# Antibody mutations at the C-terminal end of a DUF2384 protein

The site combined oily side chains, charges of both signs and a short tail emerging from a helix. A binder had to cover the nonpolar surface without stranding polar groups that water would otherwise satisfy. The target was a DUF2384 domain-containing protein from Hyphomicrobiales, possibly just one domain of it, and the binder was an antibody Fv. All structures, and every verdict on whether binding rose, fell or held, came from computation rather than measurement.

Target: MSNLARKQTADNLRGRAGILAEAEAAALSGSALRLAPSRVKAALAPHFDANEIESVVAPHRTLQRRVARGEALTEDESDRAVRLARIADHAERVFGDSDKAGRWLRKPVPALHGRTPVELLQTETGARKVEDELIRIDHGIFG

Starting Fv: VH: EVQLQQSGAELVRPGALVKLSCKASGFTLTRLYIHWVKQRPEQGLEWIGWIRPISNEIIYDPRFRGKASITADTSSNTAYLQLSSLTSEDAAVYYCATRRVGGGRGKNYWGQGTTLTVSA VL: DIQMTQSPSSLFASLGGKVTITCKASQDIFDLLAWFQHKPGKGPRLLIHYDNIRAPGIPSRFSGSGSGRDYSFSISNLEPEDIATYYCLQYLYLGTFGGGTKLEIK

Computed backbone of the complex, before any changes:
Amino acid sequence: MSNLARKQTADNLRGRAGILAEAEAAALSGSALRLAPSRVKAALAPHFDANEIESVVAPHRTLQRRVARGEALTEDESDRAVRLARIADHAERVFGDSDKAGRWLRKPVPALHGRTPVELLQTETGARKVEDELIRIDHGIFG
Amino acid sequence: EVQLQQSGAELVRPGALVKLSCKASGFTLTRLYIHWVKQRPEQGLEWIGWIRPISNEIIYDPRFRGKASITADTSSNTAYLQLSSLTSEDAAVYYCATRRVGGGRGKNYWGQGTTLTVSA
Amino acid sequence: DIQMTQSPSSLFASLGGKVTITCKASQDIFDLLAWFQHKPGKGPRLLIHYDNIRAPGIPSRFSGSGSGRDYSFSISNLEPEDIATYYCLQYLYLGTFGGGTKLEIK
């Protein structure tokens, strides 16, 4: 029991679910969210490669510098990391399969005017459109 | 408990208009996607379109634009399919359907179907 | 528009046997494919969605596989209640059913 409980606690703190829970807690308490770059990379890696993370969260050079200096991400960078985590979490719930979710995120989608979900995650408006499409798929088998 | 109850069989003349109904019970249709499907014995199933009542967002298959009109009345918890300028090609069984989601696996519900006969 | 080509249009099979039905999409549909069973006098019944995920209550003898444009559906250990017409449906965009496969069991 203790080893499993400690592993589950560590996995929650280091995983995508932990980032989402921390973001919710910060929002409800009015606290600033500042995530460690290494936590973000580890949590997002199952669904996003380094280039995708860097294009949304912070440029490569910025992330390298923060890791080297032990610095946390800014609030804005942390919010963008949460955006990626939220969309990955939503896609996994809809498809029920991590590989299917990952493939869908990278393919052109007609309802998104031929754009890929990943490229729309550059903005909050784009992310909202991706979430709307996930809701449509989840609520209906029909197009 | 969740049920879609469709209106009864219709016998109509060519050129006429008909409005079929689909009432949801056991849940509120407002936030769902209500789909309509046409079934002909030798031609199989054809998707017509859907409506999301909360936003009044409606999408049609191009083959049904100008033929079909989908609406919903949230106060009566009912979706409607109106078919105009009826011909023998419109004689079919029409189904409404919806999906109630929950935790990655939802349930699909279908109405019992409404038979439309067009007498020439 | 996304076209679905389903084959065969009809099948004859033996009790306890296995059948396989295929659907080919005109473009990649990202595994957004469902399989339905339809019997006269009843509404269609969802068997499989997201290519290979069984709907609640559907026995494991029903299975799906595929990716991209090419999808397959199989029924093993055929039972008399499996006599029906089977349809694939793509739901990536503007839902499109396949032409259907009538299954007869002898």

Numbering ran sequentially along each chain, and antibody residues are marked heavy or light. Initially, both chains enclosed target F142, while light CDR1 lay against target F95, K100, W104 and K107. Each variant was built on and compared with the template, the best design up to that point.

## Light D to S at position 31 and Y to F at position 93

Removing a charge and a hydroxyl put this variant behind in the prediction. Light D31 had rested against target K100, and light Y93 against target P110. The variant had no reliable pose, so neither mutation could be singled out.

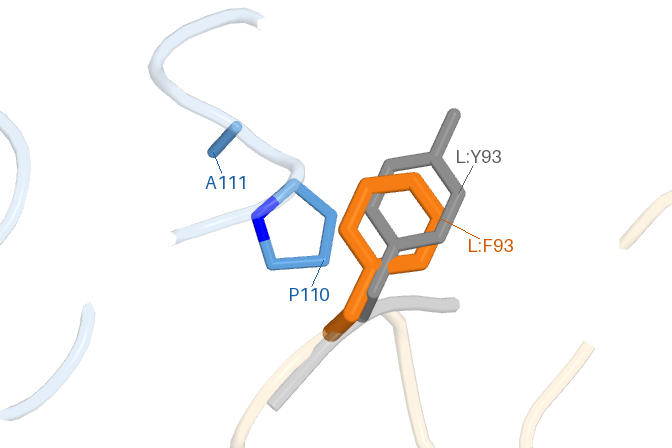
Light Y to F at position 93 is shown near target P110 and A111, with the old side chain gray, the new one orange and target residues blue. In every panel, a dashed line is a polar contact in that particular model; the text counts only contacts that most of the models share.

## Heavy R to V at position 99, G to Y at 104 and N to M at 108; light Y to I at 93

This more hydrophobic set came out behind in the prediction. Heavy V99 touched target H139 and I141 but lacked the arginine's hydrogen bond to the target D138 backbone. Heavy M108 reached target F142, heavy Y104 found no steady partner, and light I93 stayed on target P110. The missing bond may have mattered, though it was not tested alone.

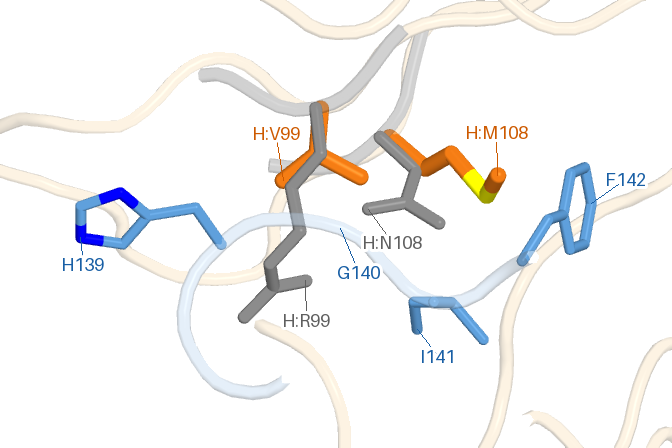
Heavy R to V at position 99 and N to M at 108 appear beside target H139 to F142, with the old binder overlaid on the new pose.

## Light L to V at position 94

The shorter side chain fell behind in the prediction. The leucine had made no steady target contact and the variant could not be placed confidently, so contacts offered no explanation.

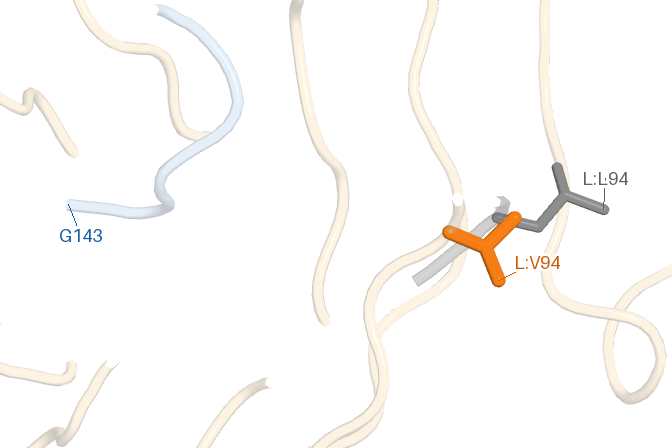
Light L to V at position 94 is drawn with target G143.

## Light F to Y at position 30 and G to Q at position 95

With these polar additions, the prediction placed the variant behind. Light F30 had lain against target W104 and K107, while light G95 only grazed target G143. No dependable pose showed where the hydroxyl or amide went.

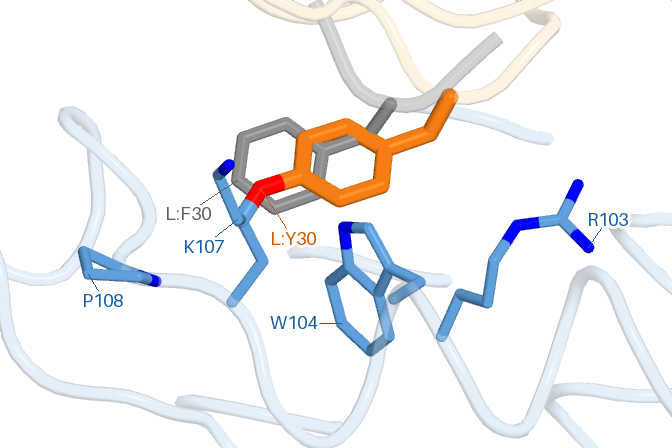
Light F to Y at position 30 is shown with target R103, W104, K107 and P108.

## Light L to N at position 94 and G to R at position 95

An amide and a positive charge in light CDR3 left the design behind in the prediction. Neither original residue had much target contact to lose, and the uncertain pose left the cause open.

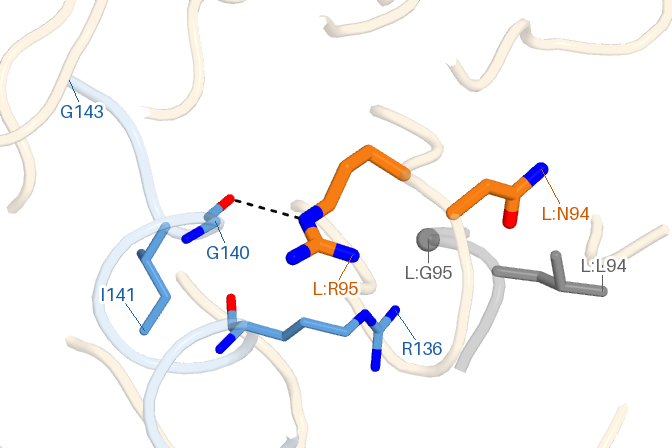
Light L to N at position 94 and G to R at 95 appear near target R136, G140, I141 and G143.

## Light F to Y at position 30 and G to D at position 95

Tyrosine paired with aspartate came out behind in the prediction, again without a trustworthy pose. Both variants carrying light Y30 had trailed, perhaps because a hydroxyl fitted poorly beside target W104, but both also altered light position 95.

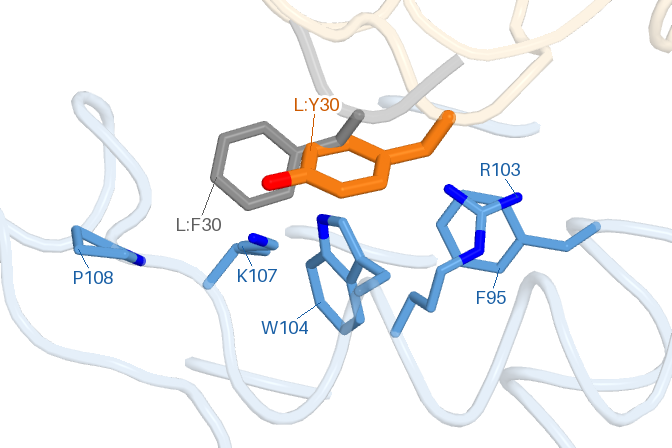
Light F to Y at position 30 is drawn among target F95, R103, W104, K107 and P108.

## Light Y to K at position 91 and G to E at position 95

These opposite charges came out far ahead in the prediction, and the variant became the template. Light Y91 had simply leaned on target I141. The lysine hydrogen-bonded to the backbone of target I137, D138 and F142, and lay along I137 and F142. Light E95 contacted target G140 and I141 and bonded to the I141 backbone.

The pose shifted, with heavy H35 and A97 exchanging target F142 for I141, and heavy H35 bonding to the target H139 backbone. Helix ends leave carbonyls unpaired, so lysine's ammonium group plausibly capped the target's last helix while the glutamate steadied the tail.

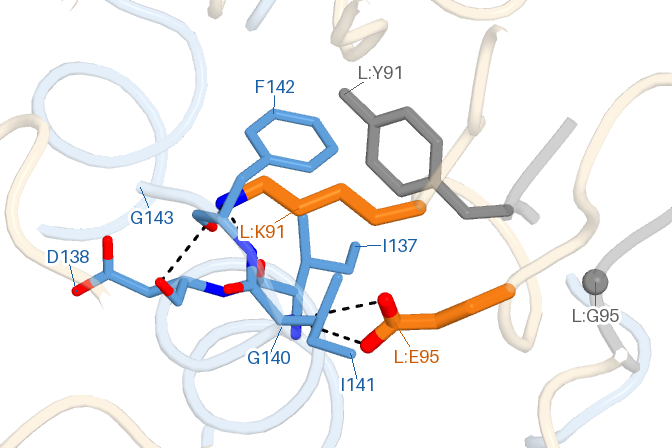
Light Y to K at position 91 and G to E at 95 are shown with target I137, D138 and G140 to G143.

## Light K to L at position 91

Leucine here dropped far behind in the prediction. Its main chain bonded to target R136, but its hydrocarbon side chain could not replace lysine's bonds to the target backbone. New contacts elsewhere, including a salt bridge from light D31 to target R103, did not compensate. As neither tyrosine nor leucine offers an ammonium group, this single mutation supported the capping interpretation.

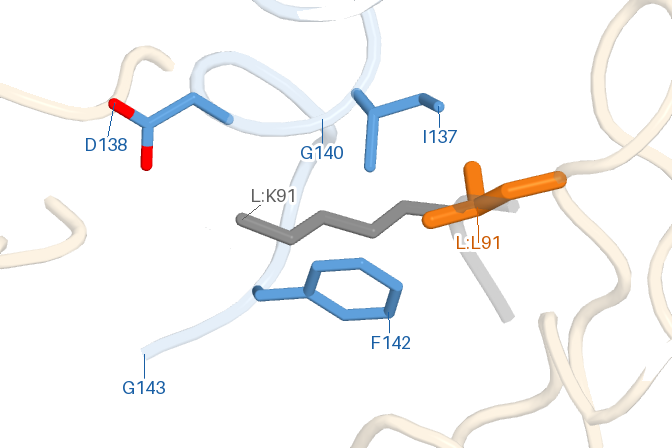
Light K to L at position 91 appears beside target I137, D138, G140, F142 and G143.

## Light L to F at position 89 and Y to P at position 93

The prediction put this pair far behind, with no credible pose. Light L89 had sat against target I141 and F142, and light Y93 against target P110 and A111. Phenylalanine may have crowded the tail, or proline may have distorted the loop carrying light K91.

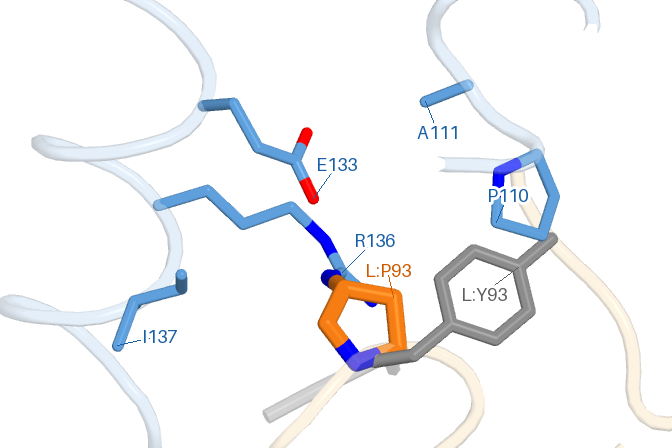
Light Y to P at position 93 is shown with target P110, A111, E133, R136 and I137.

## Heavy E to R at position 57

Reversing this charge moved the design ahead in the prediction, giving a new template. The glutamate had no steady partner, whereas the arginine lay against target D132 and hydrogen-bonded to its backbone. The main chains of light K91 and L94 also gained bonds to target R136. A long, positive side chain probably suited the acidic patch at target D132 and E133, although no salt bridge was modelled there.

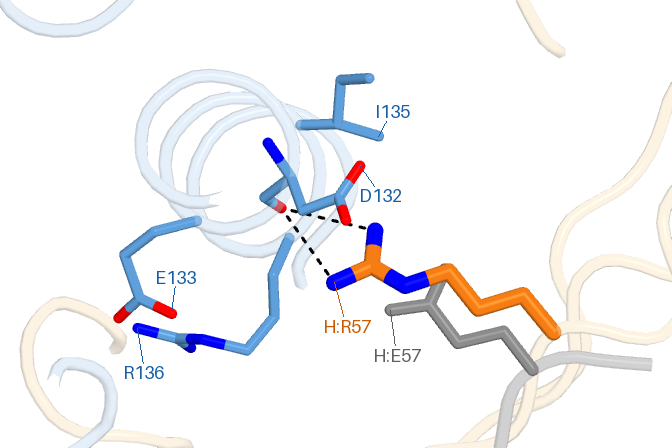
Heavy E to R at position 57 is drawn near target D132, E133, I135 and R136.

## Heavy H to Y at position 35; light A to M at position 34

Enlarging both residues sent the variant far behind in the prediction. Heavy Y35 still touched target G140 and I141 but lost histidine's bond to the target H139 backbone. Light M34 contacted target F142, as alanine had. Heavy R57 and R99 also lost their bonds to the backbone of target D132 and D138, respectively, suggesting that added bulk had disturbed the fit.

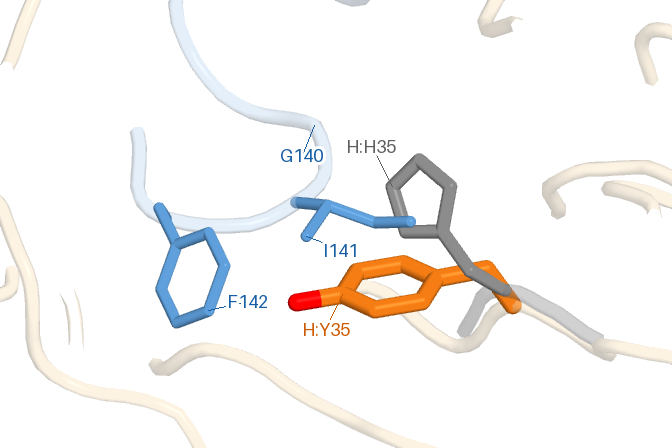
Heavy H to Y at position 35 appears with target G140, I141 and F142, with the old binder overlaid on the new pose.

## Heavy Y to I at position 33, S to N at 55 and R to S at 105; light Y to E at 93

Together, these mutations came out ahead in the prediction and were carried into the template. Light E93 kept the contact with target P110 and added a salt bridge to target K107, which also gained a hydrogen bond from light Q27. Heavy I33 stayed against target H139, heavy N55 had no steady contact, and heavy S105 mostly gave up arginine's contact with target G143. The new charge pair was a plausible contributor, but no variant isolated it.

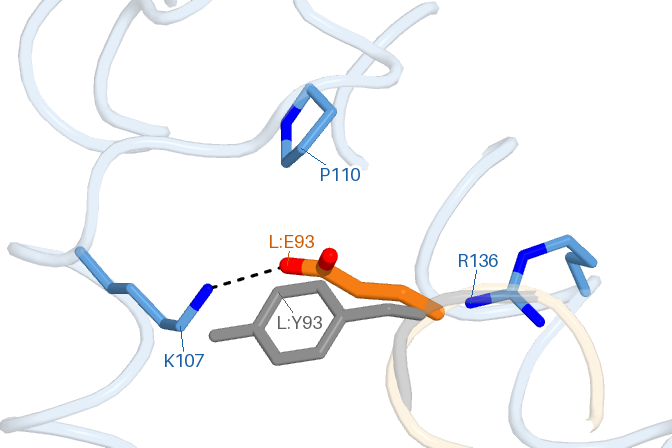
Light Y to E at position 93 is shown with target K107, P110 and R136.

## Heavy G to R at position 104

The arginine came out about level in the prediction and was not kept. Unlike glycine, it reached the target, bonding to the V94 backbone and touching G143. Light H49 meanwhile lost its bond to the target G143 backbone, so gain and loss may have cancelled.

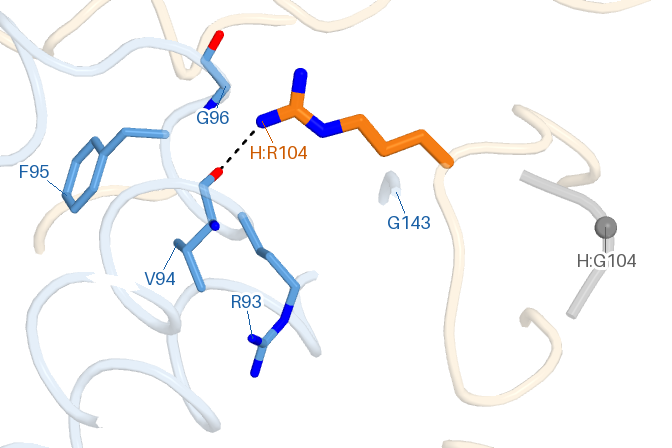
Heavy G to R at position 104 appears near target R93 to G96 and G143, with the old binder overlaid on the new pose.

## Heavy G to R at position 104 and N to L at position 108

The prediction had this combination roughly even with the template, which stayed in place. Heavy R104 again reached target V94 and G143. Heavy L108 replaced asparagine's bond to the target I141 backbone with nonpolar contact, and heavy H35 lost its bond to that backbone too.

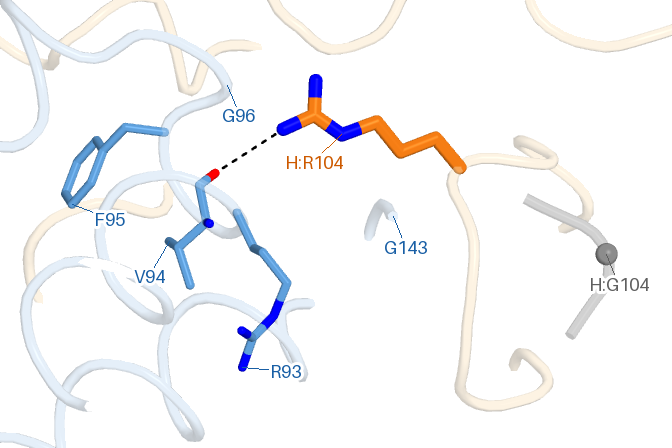
Heavy G to R at position 104 is drawn with target R93 to G96 and G143, the old binder superimposed on the new pose.

## Heavy N to L at position 108

Alone, leucine finished neither clearly ahead nor behind in the prediction and was set aside. It lay against target I141, while the bonds from heavy positions 108 and 35 to that residue's backbone disappeared. Hydrophobic contact apparently offset them, perhaps helped by heavy R57 settling back against target D132.

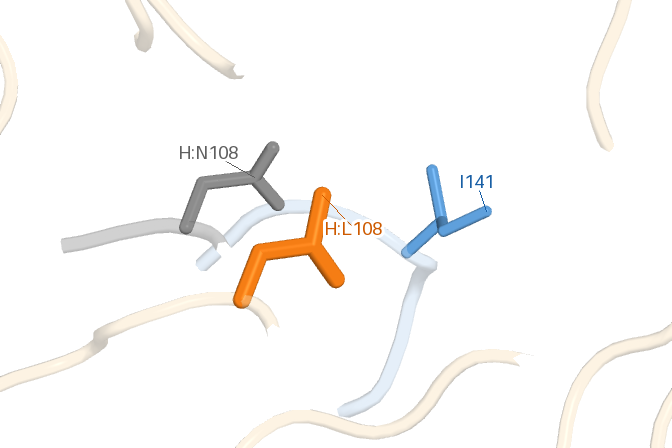
Heavy N to L at position 108 is shown beside target I141.

## Heavy S to N at position 105 and G to L at 106; light F to I at 30 and L to F at 33

This variant landed far behind in the prediction. Light I30 retained phenylalanine's contacts except that with target K107. Heavy N105, heavy L106 and light F33 had little or no target contact, much like their predecessors. Heavy H35 and R99 lost bonds to the backbone of target I141 and G140, respectively, so the mutations may have indirectly loosened the hold on the tail.

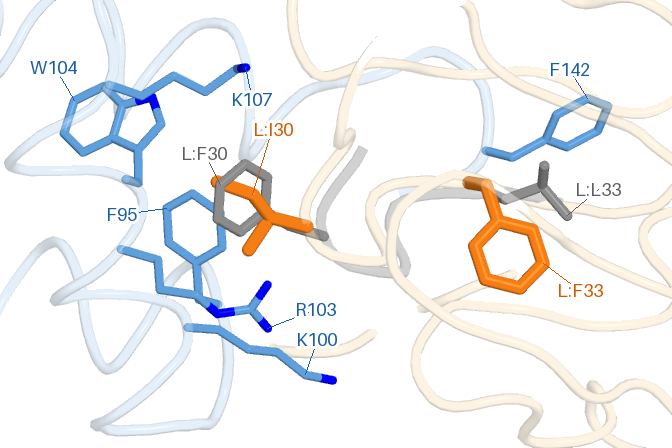
Light F to I at position 30 and L to F at 33 appear with target F95, K100, R103, W104, K107 and F142.

## Heavy N to G at position 56

Removing the side chain left the design about level in the prediction, and the template was retained. Neither residue made steady target contact, consistent with a position outside the interface.

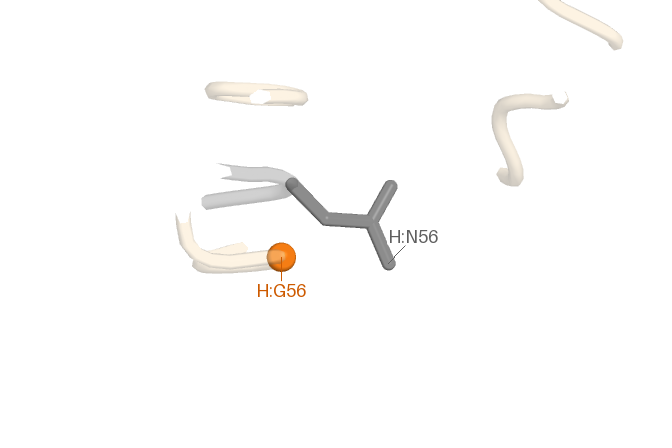
Heavy N to G at position 56 is shown with no target residue close enough to draw.

## What the predictions favored

The best design carried light K91, E93 and E95 with heavy I33, N55, R57 and S105. It came out far ahead of the start in the prediction, with a confidently modelled interface.

Final Fv: VH: EVQLQQSGAELVRPGALVKLSCKASGFTLTRLIIHWVKQRPEQGLEWIGWIRPINNRIIYDPRFRGKASITADTSSNTAYLQLSSLTSEDAAVYYCATRRVGGGSGKNYWGQGTTLTVSA VL: DIQMTQSPSSLFASLGGKVTITCKASQDIFDLLAWFQHKPGKGPRLLIHYDNIRAPGIPSRFSGSGSGRDYSFSISNLEPEDIATYYCLQKLELETFGGGTKLEIK

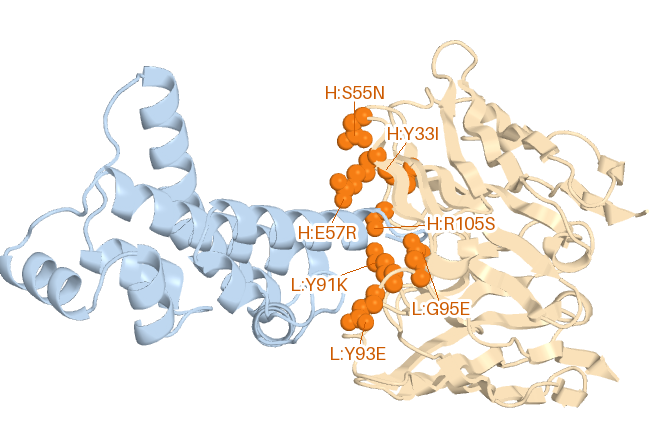
The whole final complex shows the target in pale blue and the binder in pale orange, with orange spheres for side chains that differ from the start.

Above all, the predictions favored hydrogen-bonding partners for the target backbone from I137 onward. Lysine at light position 91 had the clearest support, joined by light E95 and heavy H35 and R99. Nonpolar surfaces enclosed the tail's side chains: heavy A97, heavy W110 and light F36 met target I141, light A34 and L46 met target F142, and light L89 met both.

Beside the tail, the aromatic ring of light F30 lay against target F95 and W104, while acidic light D28, D31 and E93 paired with target R103, K100 and K107, respectively. Arginine was preferred over glutamate at heavy position 57, although its contact with target D132 did not remain steady. Heavy positions 56, 104 and 108 tolerated change without clear gain.

The predictions argued against replacing light K91 with a purely nonpolar side chain. Less conclusively, since the mutations came in groups, they disfavored removing heavy R99, replacing light F30, or adding bulk around the tail at heavy position 35 and light positions 34 and 89.